Biochemist: The target is a DUF6876 domain-containing protein from Gluconobacter: MSFTQSDLQQFTGTATWWRLPTGLLLTDGAKYVAENGGAWIIDLIESHQLNPKVKAEEMQFWTIRKHDDNTATATCTEGGKDGGEPVALTSQKILYTDLPVKEIRLYRVNDGEHVVLMLSTEY

The starting design is a 93-residue minibinder: MKRLERFLFFPNYEDLSDEEKARGVFQYLGYAAEANLDAAEFLKFRLGEKEYKRIKKYMAEALGLTEEEVEQLFKDYAEFFRNGNFEEVEELR

Where does it sit?

Structural biologist: It covers a target helix carrying D43, S47 and L50, the P21 loop, and a strand around W18 and R19. Every structure and binding effect here is a computer prediction, with nothing measured.

Biochemist: What do the binder substitutions L8T and M59A do?

Structural biologist: L8 only grazes target Q92, and M59 target L50. Predicted affinity is far lower, and the binder cannot be placed reliably. Such light contacts don't explain the loss.

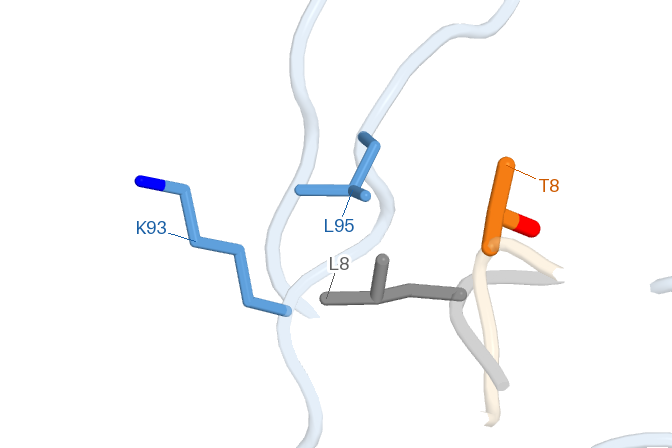
L8T is shown with the old side chain gray, the new one orange, and target K93 and L95 blue. Dashes in these pictures mark polar contacts in a single prediction; the text follows the consensus of the predictions, so the two can differ.

Biochemist: Back on the starting design, what about R3N and F26M?

Structural biologist: R3 forms a salt bridge with target D43, and F26 lies against target E46, S47 and L50. The design ranks about the same and is not kept. The bridge goes, but methionine retains the ring's partners, so it may be an adequate hydrophobic substitute.

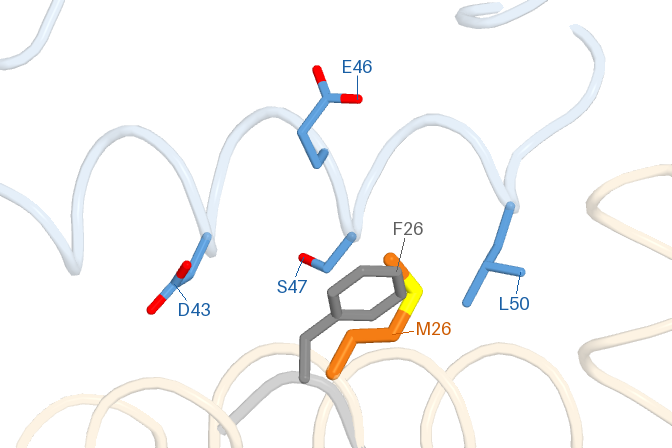
F26M is shown beside target D43, E46, S47 and L50.

Biochemist: And F26Q, L63I and L92T?

Structural biologist: F26 and L63 share target L50, while L92 meets target W17, L25 and H114. This is a predicted loss, with no dependable pose. Polar replacements may weaken those hydrophobic contacts.

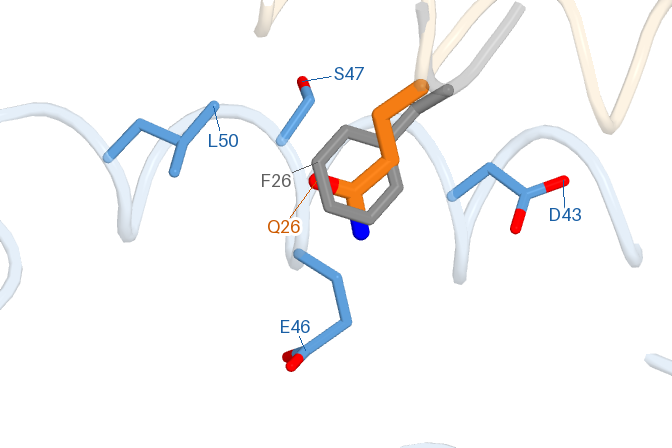
F26Q appears with target E46, S47 and L50.

Biochemist: What about R3W, F26L and L92Y?

Structural biologist: The original residues contact target D43, S47 and W17, respectively. The design ranks far lower. Its placement is uncertain, and no single substitution can be blamed.

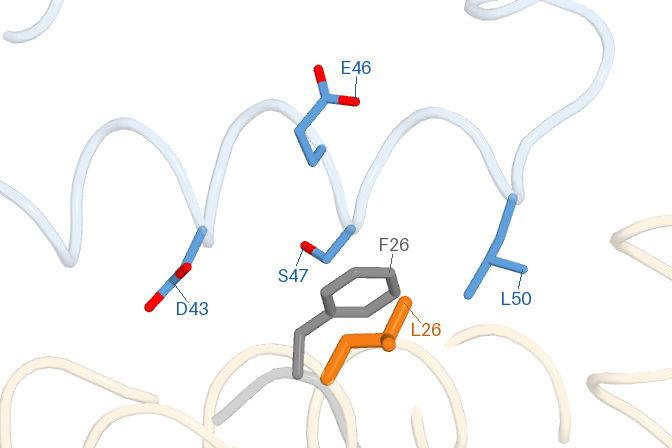
F26L is drawn against target E46, S47 and L50.

Biochemist: How do R23W, L73M and F80Y fare?

Structural biologist: R23 hydrogen-bonds to target H48 and Q92, while L73 and F80 both touch target P21. The result is inferior by the score and lacks a convincing pose. The bulkier rings may be hard to accommodate.

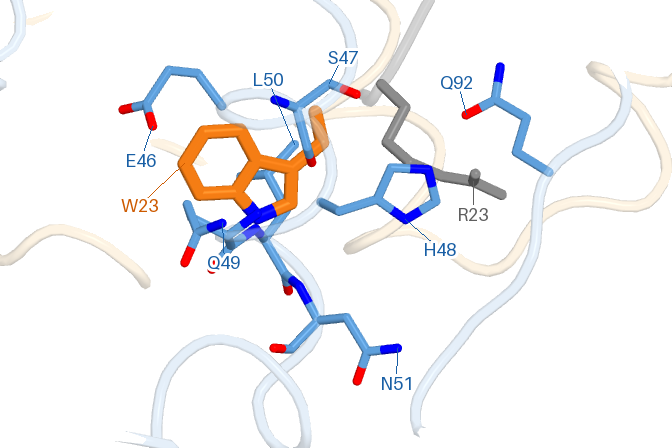
R23W is overlaid on the earlier pose, near target S47, H48 and Q92.

Biochemist: And R6V, F10Y and L65R?

Structural biologist: R6 touches target W40 and pairs with target D98; the other two have no consistent partner. Predicted affinity is higher, making this the running best. The pose shifts and V6 loses those contacts, but R65 hydrogen-bonds to the target's T22 backbone, and binder Q27 to target S47. These new bonds may outweigh the losses.

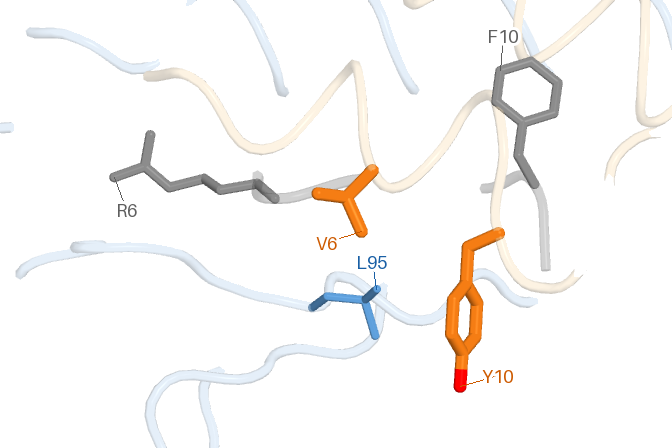
R6V and F10Y are shown near target L95, with the old binder laid onto the new pose.

Biochemist: From there, what do M1Y, R23H and F26W do?

Structural biologist: Binder M1 only brushes the target, while R23 and F26 sit around target S47. There is a large predicted loss and no trustworthy pose. Crowding against that helix is one possibility.

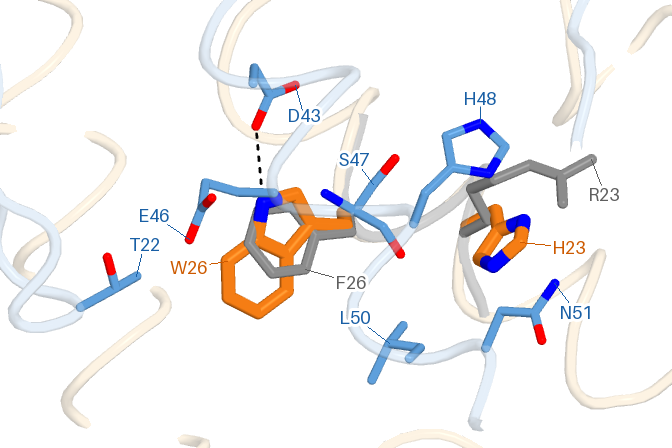
F26W and R23H appear with target E46, S47, H48 and L50.

Biochemist: What about E19L, R23M and F86W?

Structural biologist: E19 touches target N51, R23 target S47 and H48, and F86 a target patch including W18, L20, L26 and K31. This design ranks higher and carries forward. L19 adds target L50, M23 keeps arginine's partners, and W86 covers the same patch while hydrogen-bonding to target E35. Both the added nonpolar contact and the indole NH could help.

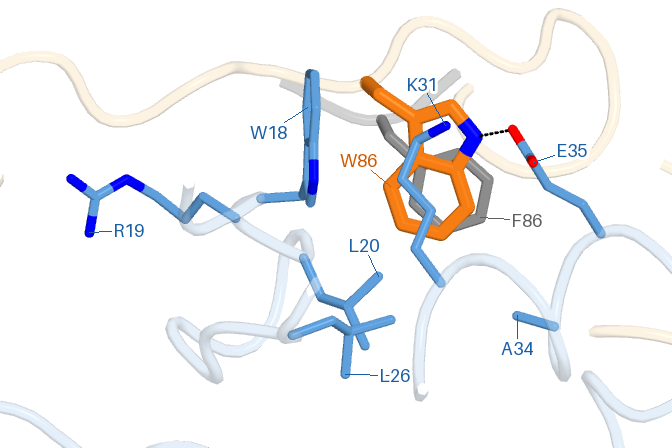
F86W is shown among target W18, L20, L26, K31 and E35.

Biochemist: And E5K, V89D and E91N?

Structural biologist: E5 touches target Y96, V89 rests on target W17 and R19, and E91 has no regular partner. The set is expected to reduce affinity. K5 gains backbone bonds to target T97 and D98, and D89 pairs with target R19, but binder R3 loses target D43. The cost of stripping water from aspartate may offset its salt bridge.

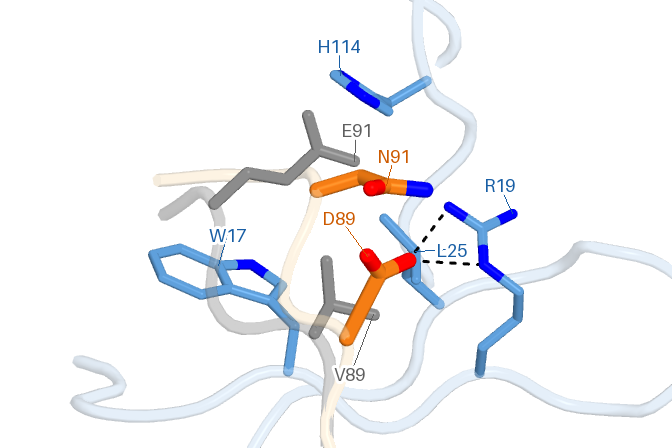
V89D and E91N are drawn with target W17, R19 and L25.

Biochemist: What happens with E5R, F7L and W86M?

Structural biologist: E5 and F7 lie along target L95 and Y96, and W86 covers the target's W18 patch. Predicted affinity is lower. R5 gains a salt bridge to target D98 and L7 keeps its partners, but M86 loses target L20 and E35. That reduced coverage is a plausible cause.

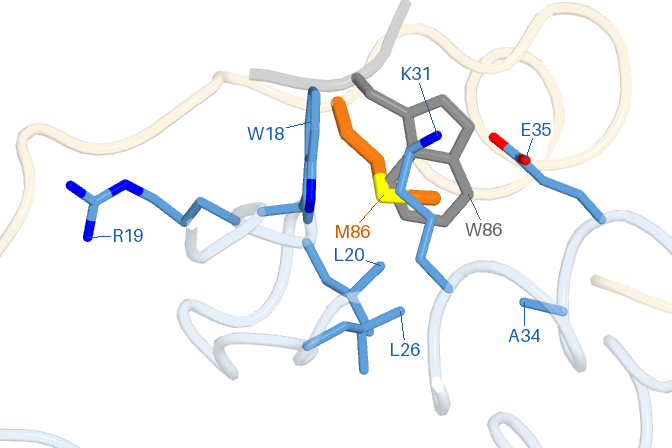
W86M appears among target W18, L20, L26, K31 and E35.

Biochemist: And E34K with L92N?

Structural biologist: E34 makes no lasting contact, and L92 touches target W17. The pair gives a predicted gain and becomes the running best. Neither position changes partners, so the reason is unclear, although binder K2 and L4 now reach target Y96 and L95.

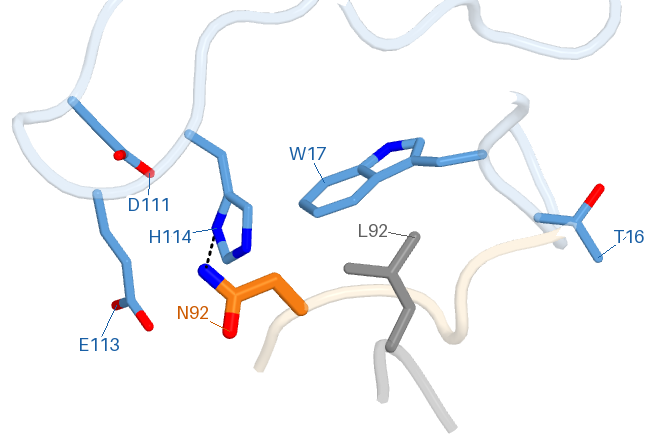
L92N is shown near target W17 and H114.

Biochemist: How about L19Y, A22Q and A62M?

Structural biologist: All three original residues border target L50, A22 only lightly. The design is far inferior by the score, with no reliable placement. Three larger side chains may overfill that space.

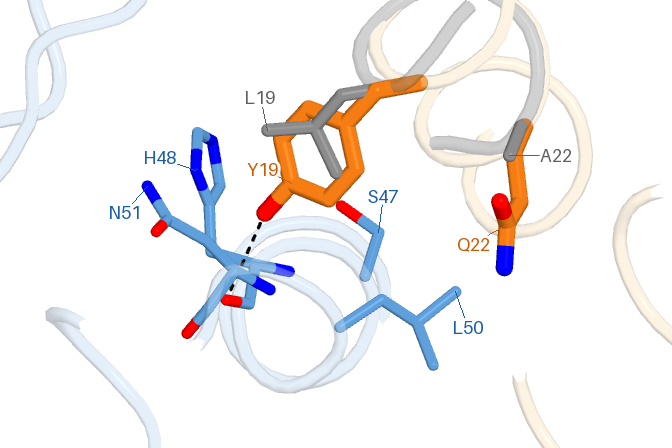
L19Y and A22Q are drawn beside target L50 and N51.

Biochemist: And Y28F with F80I?

Structural biologist: Y28 has no stable target partner, while F80 rests on target L20 and P21. These are expected to enhance affinity, and both are kept. I80 retains only target P21, whose backbone now bonds to binder R65, and the binder's G30 backbone bonds to target D43. The smaller side chain may let the binder settle differently, though Y28F could also contribute.

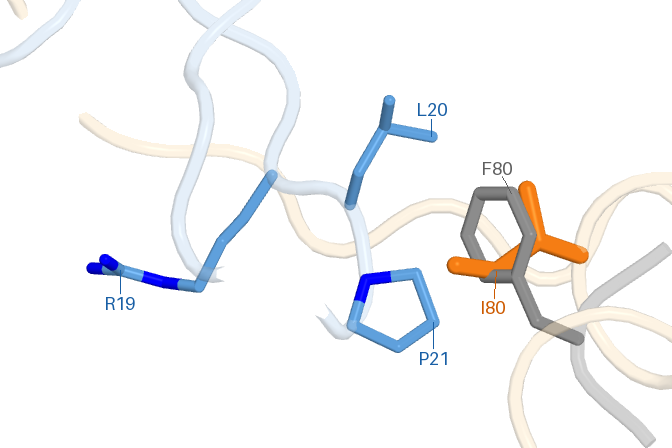
F80I appears with target R19, L20 and P21.

Biochemist: What do G30S and V89A do?

Structural biologist: G30 bonds to target D43, and V89 touches target W17, R19 and L25. Predicted affinity is essentially unchanged, so the running best stands. Serine adds a bond to target D43, while alanine loses some packing but keeps the backbone bond to target W17. The effects may cancel, or both may be small.

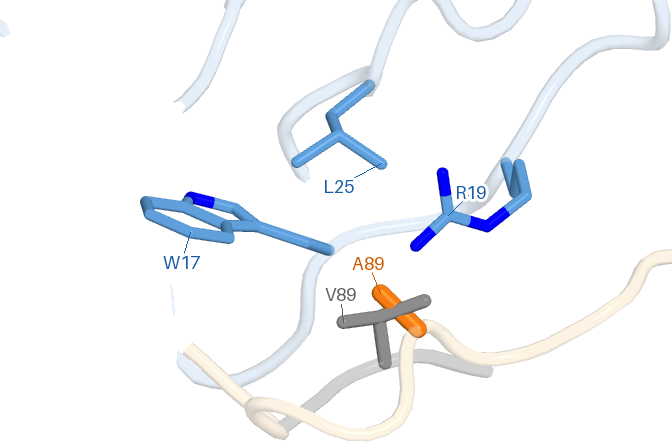
V89A is shown against target W17, R19 and L25.

Biochemist: And P11A, D76N and I80V?

Structural biologist: P11 skims target L95, while D76 and I80 touch target P21. The design ranks lower. N76 and V80 still meet that proline, but binder K2 loses its salt bridge to target D98. Removing P11 may loosen the binder's N-terminal loop.

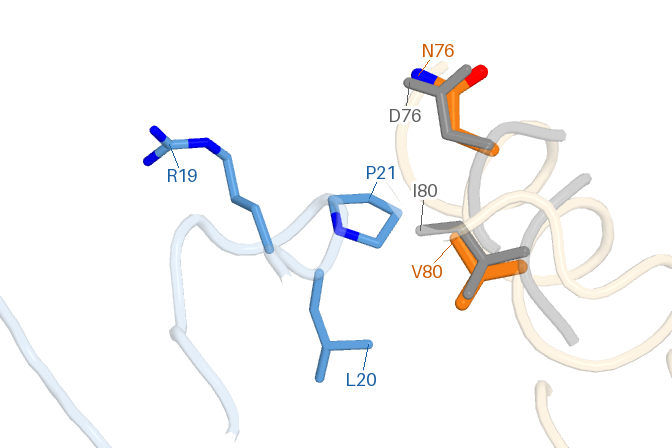
I80V and D76N are drawn with target R19, L20 and P21.

Biochemist: What about L19F and E88D?

Structural biologist: L19 contacts target L50 and N51, and E88 target T16 and W18. Predicted affinity is much lower. F19 keeps its partners, the shorter D88 loses target T16, and binder K2 loses its bridge. Bulk at 19 or reach at 88 may matter, though the contacts hardly explain so large a drop.

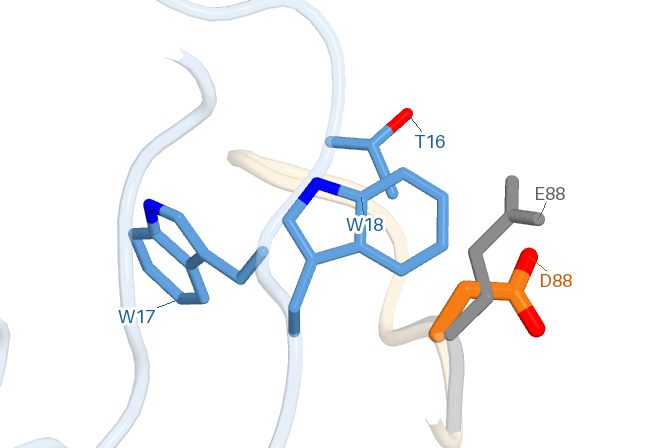
E88D appears beside target T16, W17 and W18.

Biochemist: And A22V, F26R and L73K?

Structural biologist: F26 lies on target T22, E46 and S47; A22 grazes target L50, and L73 the target's P21 loop. A large predicted loss follows, with the pose unresolved. Partly burying two new charges could be costly.

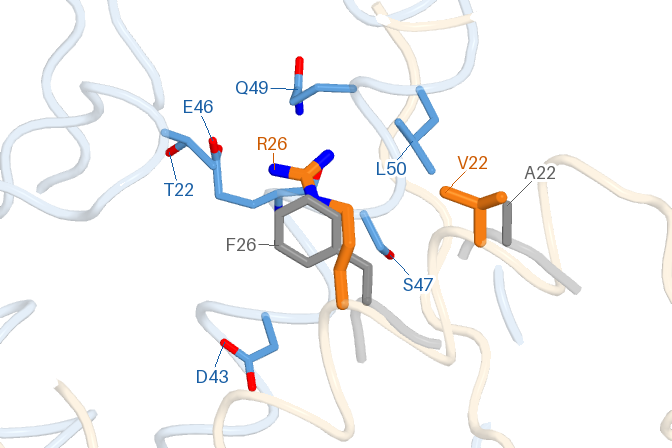
F26R and A22V are overlaid on the earlier pose, near target T22, E46, S47 and L50.

Biochemist: How do M1W, L63A and W86V fare?

Structural biologist: Binder M1 brushes target Y96, L63 meets target L50, and W86 spans the target's W18 patch. The design ranks far lower. W1 finds no regular partner, A63 scarcely reaches the target, and V86 loses target L26 and E35. Thinner packing at two sites probably contributes.

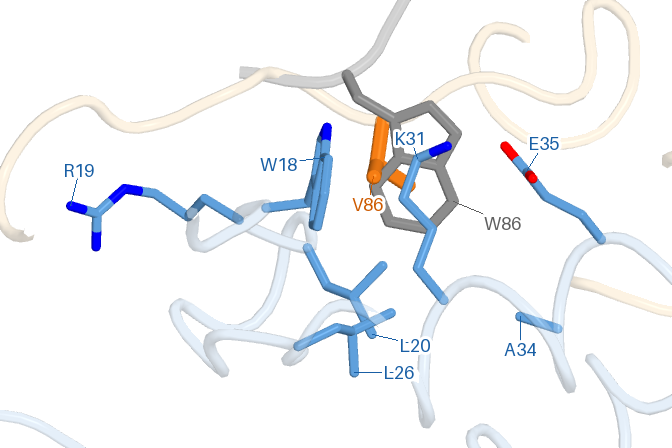
W86V is shown among target W18, L20, L26, K31 and E35.

Biochemist: And Y10H, D76Q and E87G?

Structural biologist: Y10 bonds to the target's K93 backbone, D76 touches target P21, and E87 forms a salt bridge with target R19. The set is expected to reduce affinity greatly. Q76 keeps its contact, but H10 disengages and G87 retains only a backbone bond. The lost polar interactions and glycine's flexibility may both count.

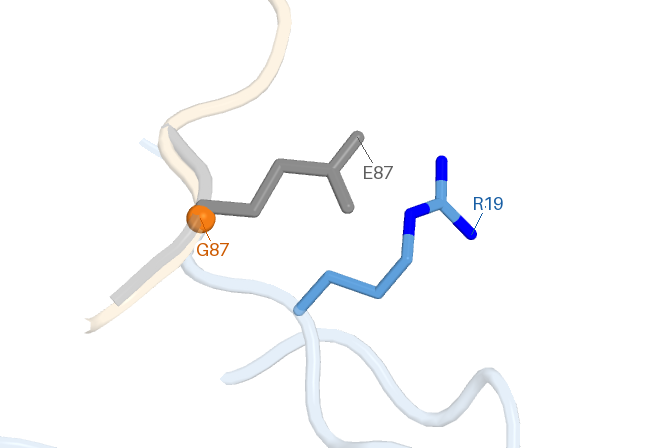
E87G is drawn with target R19.

Biochemist: Which design is best overall?

Structural biologist: It carries R6V, F10Y, E19L, R23M, Y28F, E34K, L65R, F80I, F86W and L92N. It ranks far higher than the start and has a confidently predicted interface: MKRLEVFLFYPNYEDLSDLEKAMGVFQFLGYAAKANLDAAEFLKFRLGEKEYKRIKKYMAEALGRTEEEVEQLFKDYAEIFRNGNWEEVEENR

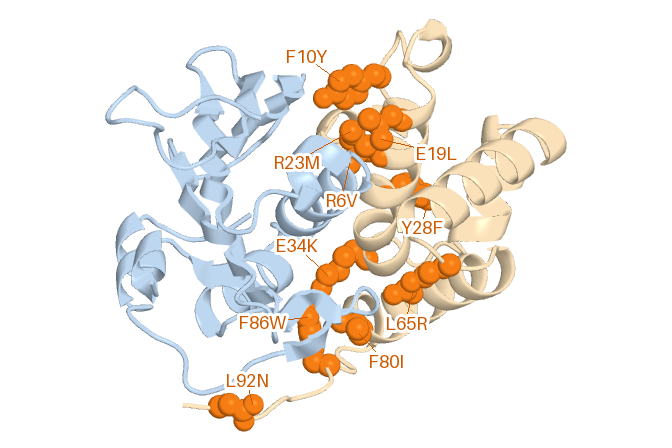
The final complex shows the target in pale blue and the binder in pale orange, with side chains that differ from the start as orange spheres.

Biochemist: What does this target want from a binder?

Structural biologist: The substitutions come in groups, so individual preferences are inferences. Along the target helix, the predictions favor nonpolar binder residues: leucine at 19 and 63, methionine at 23, and phenylalanine or perhaps methionine at 26. Binder Q27, G30 and Y77 add hydrogen bonds to target S47 or D43. At target P21, they favor isoleucine at binder position 80 and a long hydrogen-bond donor such as R65.

Along the target strand, they favor binder W86 for broad packing and its bond to target E35, glutamates at 87 and 88, and backbone pairing from 87 and 89 to target R19 and W17. Binder K2 and Y10 hold the target's K93 to D98 stretch. The predictions disfavor designs with aromatic rings at binder positions 19 or 23, polar or charged residues at 26, or shorter side chains at 86 through 88.